Researcher: The target is a histidine phosphatase family protein from Acidimicrobiia, possibly a single domain of it, and the binder is a 64-residue minibinder.

Target sequence: MSILLVRHGSAGDPYRWSGDDAERPLDAGGRDQADRLPDAVGPVLCGRPLAAIRSSRAVRCLQTVGPLAAHHGLAVDDDPALFEGGSSTTTKLVRRLAADPSVDGRVVVLCSHSDVIPDVVRDVVSDGAGLSGGRGCAYASVWELTVADGVVTHAHYHQ

Starting binder: QQQFNDAEDEARNLAFLFFLLGHENEQRGNPAAAAALRALYDALLREVRRRRRERGRRRGYRSN

In silico complex, binder last:
């Protein structure tokens, strides 16, 4: 199975947003990124079924995976483990999914933030996972975590 | 593509870059470079934690 860590698309300047930051939406560039996400994810599936799309409750994250969810006929499940500030909880979620036989041979998408995704990648690499594809955590980018024998064995960056 | 960052986000992005570069140098058998990059990573993590504590004392916390 594989776990895809997706960063939300571009969402404007957080310091110009006057409301609750969790409600700050994608900007026009971010909406374009969301619309292209099905095309970015499709090849990474390698013919495996997409089992679930889970997301941070932040509107910008939900909007990023909305077109992907529609393309695959799936609902987006919000998950408190994916919200900003919670990277250790997110790593625990990733490890739990990796060990879960019900998702074996499938792909799970987790949409989250730039203060979460790099820490999760660091944690799995520190546990011994291989690393490839480059460096970064760009808007709407994908970190592909490959699972074998119940553990994450590789992290690959898709720009 | 327009990106909006604050000083905490910039430090976090650099920390991640140094972690990845350090790991690559370790795998290529460059222990001096890996150690130097690990030191930079550790220093940036301290800065990220300091800024997070400072932001936690302020209203209007925002993430990117």

What is the site like?

Modeller: The target offers a largely nonpolar patch of Pro118, Val121, Val125, Leu131 and Trp143, bordered by Asp115, Asp119, Arg122 and Arg135. The binder's first helix lies across it, while its ends reach polar loops around the target's Tyr15, Glu84 and Tyr139. Every structure and binding outcome here is computed, not measured.

Researcher: In the starting binder, our first reference, Leu21 rests against the target's Arg135, Tyr41 hydrogen-bonds to Arg122, and Tyr61 touches Glu84. Does L21Q/Y41Q/Y61K make it bind better?

Modeller: No, predicted binding is far worse. The mutant has no reliable placement on the target. Losing a leucine and both aromatic rings may remove too much packing surface, but the changes can't be judged separately.

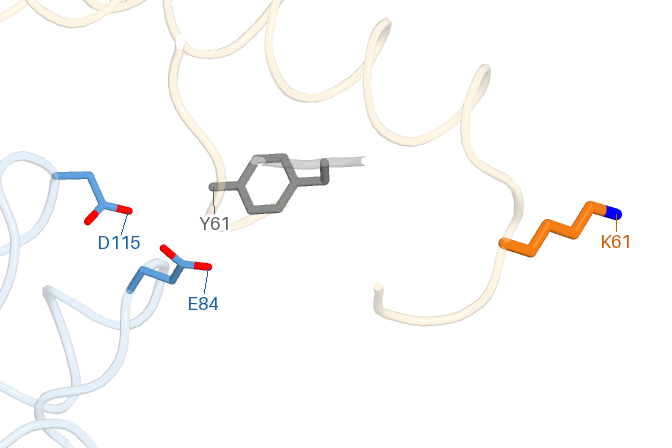
Y61K, overlaid on the earlier pose near Glu84 and Asp115, with the old side chain gray, the new one orange and target residues blue. Dashes in these pictures mark polar contacts in a single prediction; some don't hold up in repeat predictions, and the text doesn't count them.

Researcher: The binder's Asn13, in the first helix, has no stable contact. Is N13Q harmful or helpful to the complex?

Modeller: Helpful, the prediction says, and it becomes the reference. Gln13 lies against the target's Cys137 and hydrogen-bonds to its backbone, though the binder's Asp6 leaves Tyr15. An extra methylene probably brings the amide within reach.

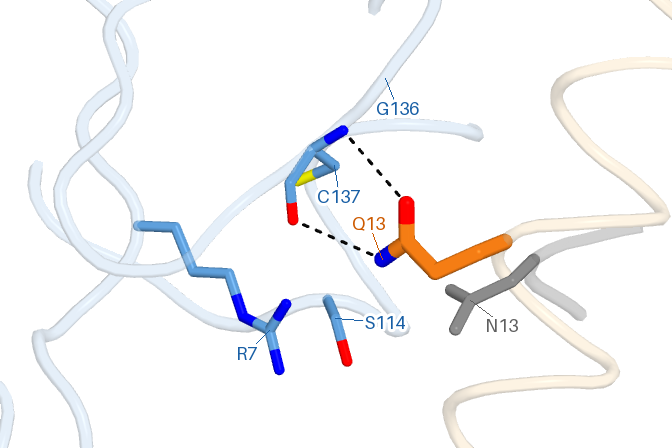
N13Q beside the target's Gly136 and Cys137.

Researcher: Phe4, in the binder's opening loop, covers the target's Gly12 and Asp13, and Phe19, in the first helix, meets Arg122 and Val125. Does F4Y/F19I retain, exceed or fall short of the reference's binding?

Modeller: It is predicted to fall far short, with no trustworthy pose. The added hydroxyl might crowd the target loop, or branched isoleucine might poorly replace a flat ring. Either could be responsible.

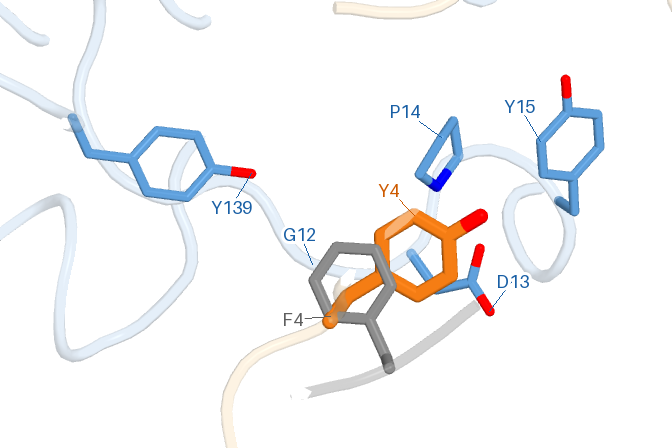
F4Y, overlaid on the earlier pose near the target's Gly12, Asp13 and Pro14.

Researcher: Suppose we swap in F4K/F19L/H23Y, changing those same phenylalanines and the binder's His23, which touches the target's Val125. Is that an upgrade?

Modeller: No, a large predicted downgrade, again without a dependable pose. Both rings are gone and position 23 is bulkier. That suggests the phenylalanines matter, without isolating either.

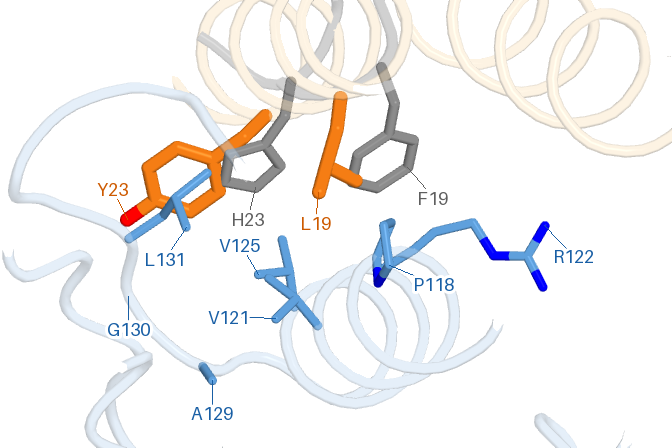
F19L/H23Y near the target's Arg122, Val125 and Leu131.

Researcher: The binder's Glu24, in the first helix, forms a salt bridge with the target's Arg135, and Phe4 still covers Gly12 and Asp13. Would F4M/E24G be a gain or a loss?

Modeller: A predicted loss. Met4 only grazes the target's Tyr15, Gly24 holds nothing, and the binder's Leu20 slips off Trp143. A new bridge from the binder's Arg49 to Asp119 apparently can't compensate. Glycine may also loosen the helix.

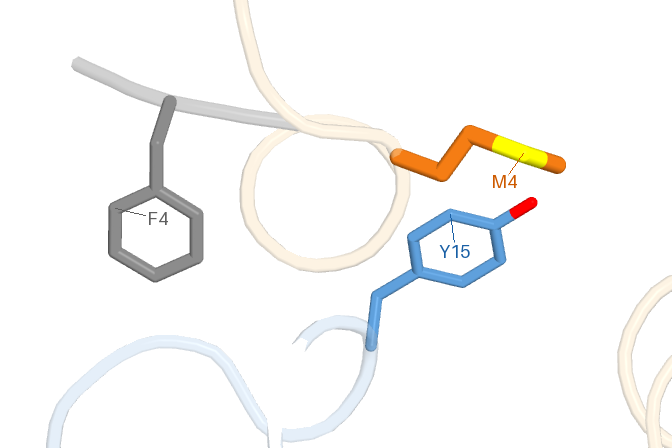
F4M near the target's Tyr15, with the old binder overlaid on the new pose.

Researcher: The binder's Ala7, at the start of the first helix, has no lasting contact. Does binding survive A7P intact?

Modeller: Yes, predicted binding is about the same, and the reference stays. Pro7 meets the target's Tyr15, while the binder's Arg55 loses its hydrogen bond there and Arg62 loses some contacts. Proline is often tolerated in a helix's first turn, where its missing amide hydrogen matters little.

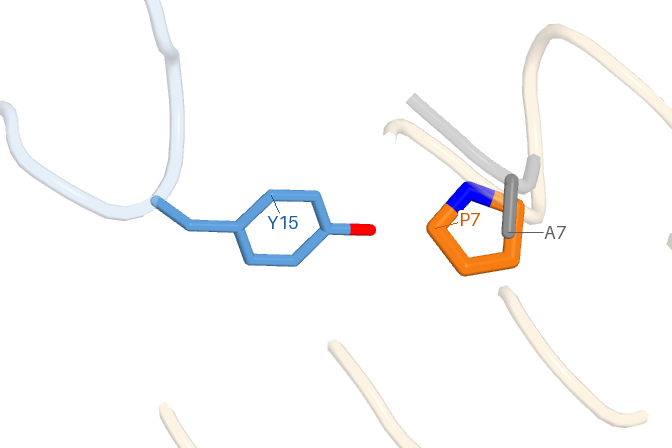
A7P beside the target's Tyr15.

Researcher: Arg12, in the binder's first helix, leans on the target's Asp115, while Arg59, in the second, has no steady partner. Does R12H/R59Q improve binding?

Modeller: Yes, predicted binding goes up, and this becomes the reference. His12 keeps the Asp115 contact and hydrogen-bonds to the target's Asp119, while Gln59 stays free. The binder's Arg49 now bridges to Asp119 and Tyr61 gains packing, though salt bridges from its Asp9 and Arg52 disappear. The compact histidine may fit better beside these aspartates, but neither change is tested alone.

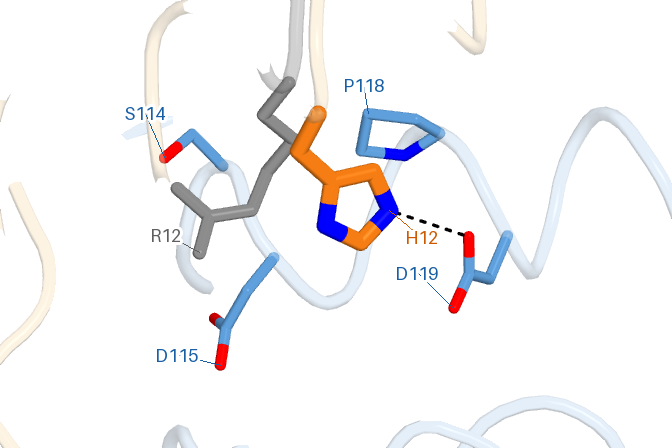
R12H beside the target's Asp115 and Asp119.

Researcher: The binder's Leu17, in the first helix, lies against the target's Arg135. Ala7 and the second helix's Ala32 have no regular contact. Is A7P/L17A/A32E harmful or helpful?

Modeller: It is predicted to help, so all three changes enter the reference. Ala17 just brushes Arg135, and Pro7 and Glu32 have no steady partners. The binder's Phe16 now reaches Arg135, and Phe4 adds packing on Pro14 and a backbone hydrogen bond to Tyr139, though Arg62 loses its bridge to Asp21. A smaller residue 17 may let the helix settle. A7P alone was neutral on an earlier reference, but the credit here remains unassigned.

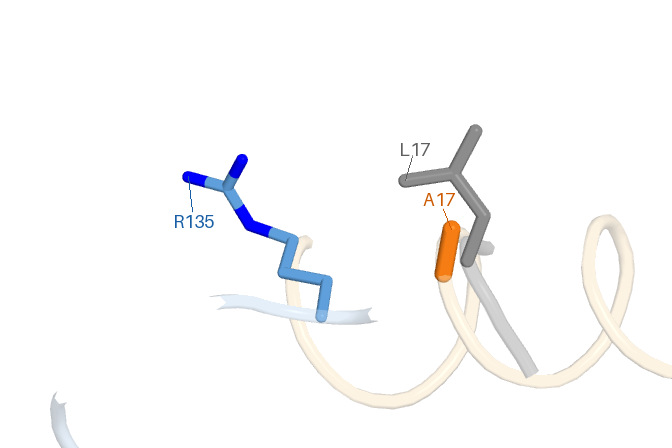
L17A beside the target's Arg135.

Researcher: In the binder's second helix, Leu44 has no stable contact and Leu45 skims the target's Arg122. Does L44Y/L45K retain, exceed or fall short of the reference's binding?

Modeller: It roughly retains it in the prediction, so the reference stands. Tyr44 finds no partner. Lys45 bridges to the target's Asp119 but sits near the positive Arg122. The pose shifts, and the binder gains an Arg55 bridge to Glu84 while losing His12's bond to Asp119 and the hold of Gln3 and Phe4 on Tyr139. These may roughly cancel.

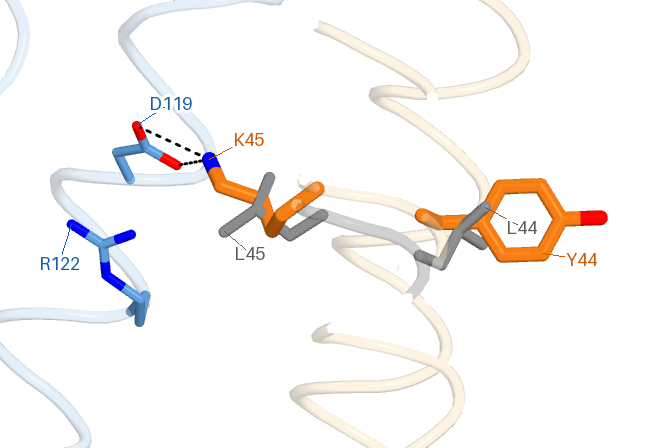
L44Y/L45K near the target's Asp119 and Arg122.

Researcher: Suppose L45K goes in alone, replacing that light touch on the target's Arg122. Is it an upgrade?

Modeller: No, a predicted downgrade. Lys45 again pairs with Asp119 beside Arg122, the pose moves, and the same His12 and Tyr139 contacts go. The new bridge probably doesn't repay the repulsion and displacement. Tyr44 seems to have offset that cost, though no contact of its own explains how.

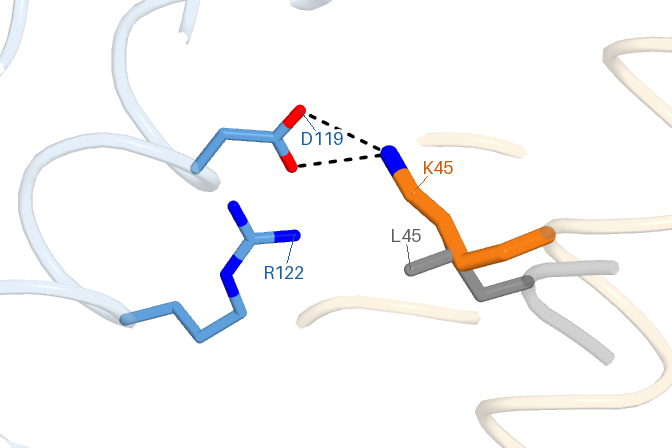
L45K near the target's Asp119 and Arg122.

Researcher: The binder's Phe4 now spans the target's Gly12 to Pro14 and bonds to Tyr139. Leu20 sits against Leu131, Arg135 and Trp143, and Tyr41 packs and hydrogen-bonds with Arg122. Would F4Y/L20P/Y41L be a gain or a loss?

Modeller: A large predicted loss, with no credible pose. Proline is a natural suspect, since it would disrupt the first helix well past its opening turn. However, Leu41 can't make tyrosine's hydrogen bond, and F4Y appeared in another poor mutant.

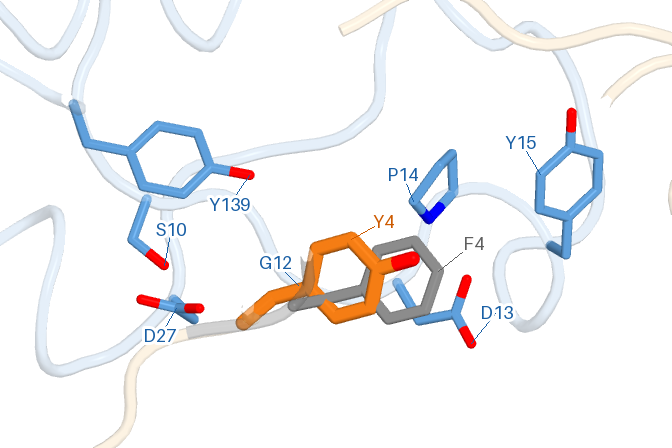
F4Y near the target's Gly12, Pro14 and Tyr139.

Researcher: Neither Gln2, in the binder's opening loop, nor Ala43, in its second helix, holds on to the target. Does binding survive Q2P/A43Q intact?

Modeller: Yes, it is predicted to be essentially unchanged, and the reference stays. Neither new residue engages the target, which probably explains the tolerance.

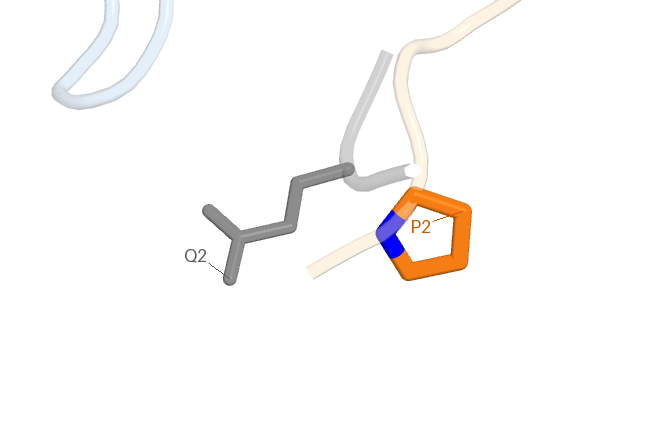
Q2P, with no target residue close enough to draw.

Researcher: The binder's Tyr41 holds the target's Arg122, and Arg49 bridges to Asp119 while lying near Arg122. Arg62, in the tail, touches Pro14 and Asp21 and bonds to the backbone of Pro14 and Trp17. Does Y41A/R49G/R62A bind better?

Modeller: No, predicted binding drops sharply. None of the small replacements keeps a contact. The binder's His12 also loses Asp119, Phe19 loses Val125 and Tyr61 loses Glu84. Stripping these long side chains together seems to loosen the wider interface.

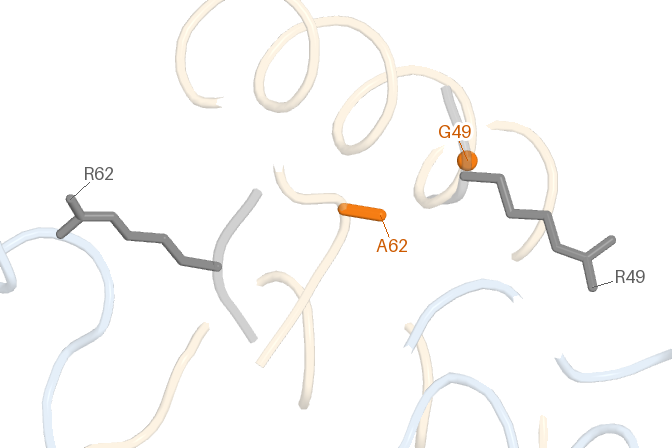
R49G/R62A, with the old binder overlaid on the new pose and no target residue close enough to draw.

Researcher: Phe16, in the binder's first helix, nestles among the target's Pro118, Val121, Arg135, Gly136 and Trp143. Is F16L harmful or helpful?

Modeller: Harmful, by prediction. Leu16 keeps Pro118, Val121 and Trp143 but misses Arg135 and Gly136. The binder's His12 and Arg49 also lose their bonds to Asp119. Leucine is nonpolar too, so the pocket probably favors the ring's size and shape.

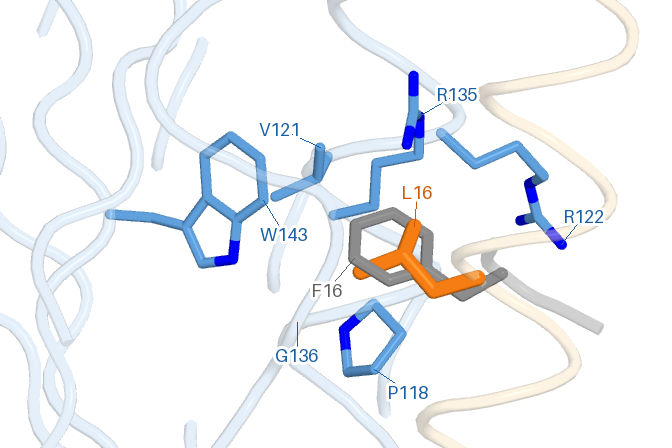
F16L among the target's Pro118, Val121, Arg135, Gly136 and Trp143.

Researcher: The binder's His12 touches the target's Asp115 and bonds to Asp119, and Phe19 meets Arg122 and Val125. In the tail, Ser63 hydrogen-bonds to Glu84, with backbone bonds to Arg24, Arg60 and Glu84. Does H12F/F19W/S63N retain, exceed or fall short of the reference's binding?

Modeller: It falls far short in the prediction. Phe12 lies against Ser114 and Asp115 but can't hydrogen-bond to Asp119. Trp19 keeps the old partners, while Asn63 loses them all. The lost polar contacts are a plausible cause, though tryptophan's bulk may contribute.

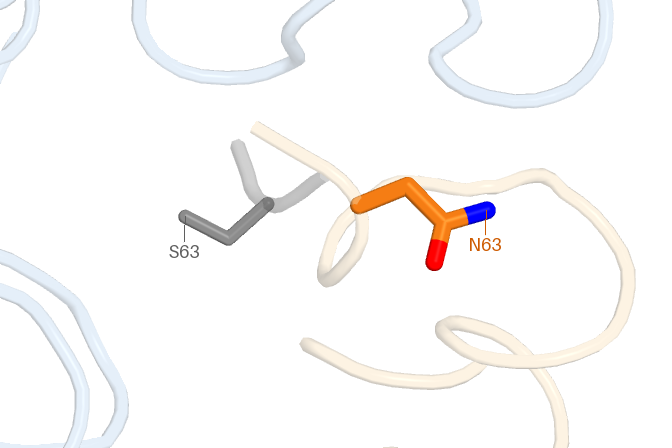
S63N, with the old binder overlaid on the new pose and no target residue close enough to draw.

Researcher: Asp9, in the binder's first helix, hydrogen-bonds to the target's Ser114. Leu20 meets Leu131, Arg135 and Trp143, and Ser63 has those tail bonds. Suppose we swap in D9V/L20F/S63V. Is that an upgrade?

Modeller: No, a steep predicted downgrade. Val9 only rests against Ser114, and Phe20 trades Trp143 for Gly134. Val63 keeps the backbone bonds but lacks the hydroxyl that bonded to Glu84. Nonpolar groups at polar spots and an oversized residue 20 could each contribute.

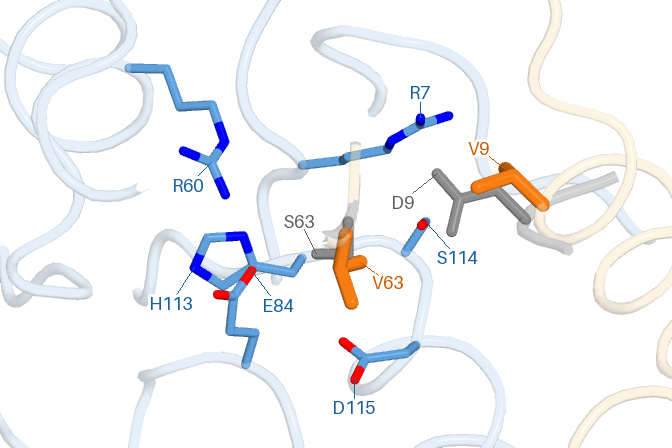
D9V/S63V near the target's Arg60, Glu84 and Ser114.

Researcher: Which design comes out best overall?

Modeller: The reference carrying A7P/R12H/N13Q/L17A/A32E/R59Q. It is predicted to bind far better than the start, with a confidently modelled interface.

Final binder: QQQFNDPEDEAHQLAFAFFLLGHENEQRGNPEAAAALRALYDALLREVRRRRRERGRRQGYRSN

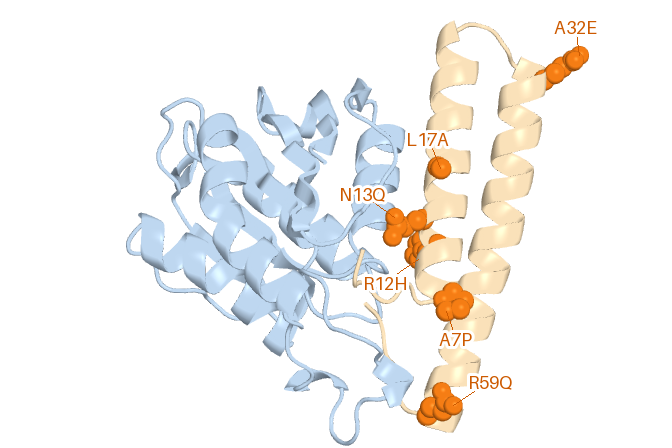
The whole final complex, with the target pale blue, the binder pale orange and the side chains that differ from the start as orange spheres.

Researcher: What does this target want from a binder?

Modeller: The predictions favor a first helix with an aromatic Phe16 in the pocket by the target's Pro118 and Trp143, and a Gln13 long enough to reach the Cys137 backbone. Single changes support both.

Combined changes suggest keeping the binder's Phe4 on the Gly12 loop, and Phe19 and a medium-sized Leu20 on the nonpolar patch, while position 17 can be small. Around them, the predictions favor polar partners: the binder's Asp9 for Ser114, His12 and Arg49 for Asp119, Glu24 for Arg135, and Tyr41 for Arg122. In the tail, they favor Arg62 along the target's Pro14 and Trp17, and a small, hydroxyl-bearing Ser63 at Glu84.

They disfavor shrinking the aromatic anchors, replacing hydrogen-bonding side chains with nonpolar ones, putting proline or glycine within the first helix's binding face, and adding lysine alone at position 45, where a new salt bridge comes with a like charge next door.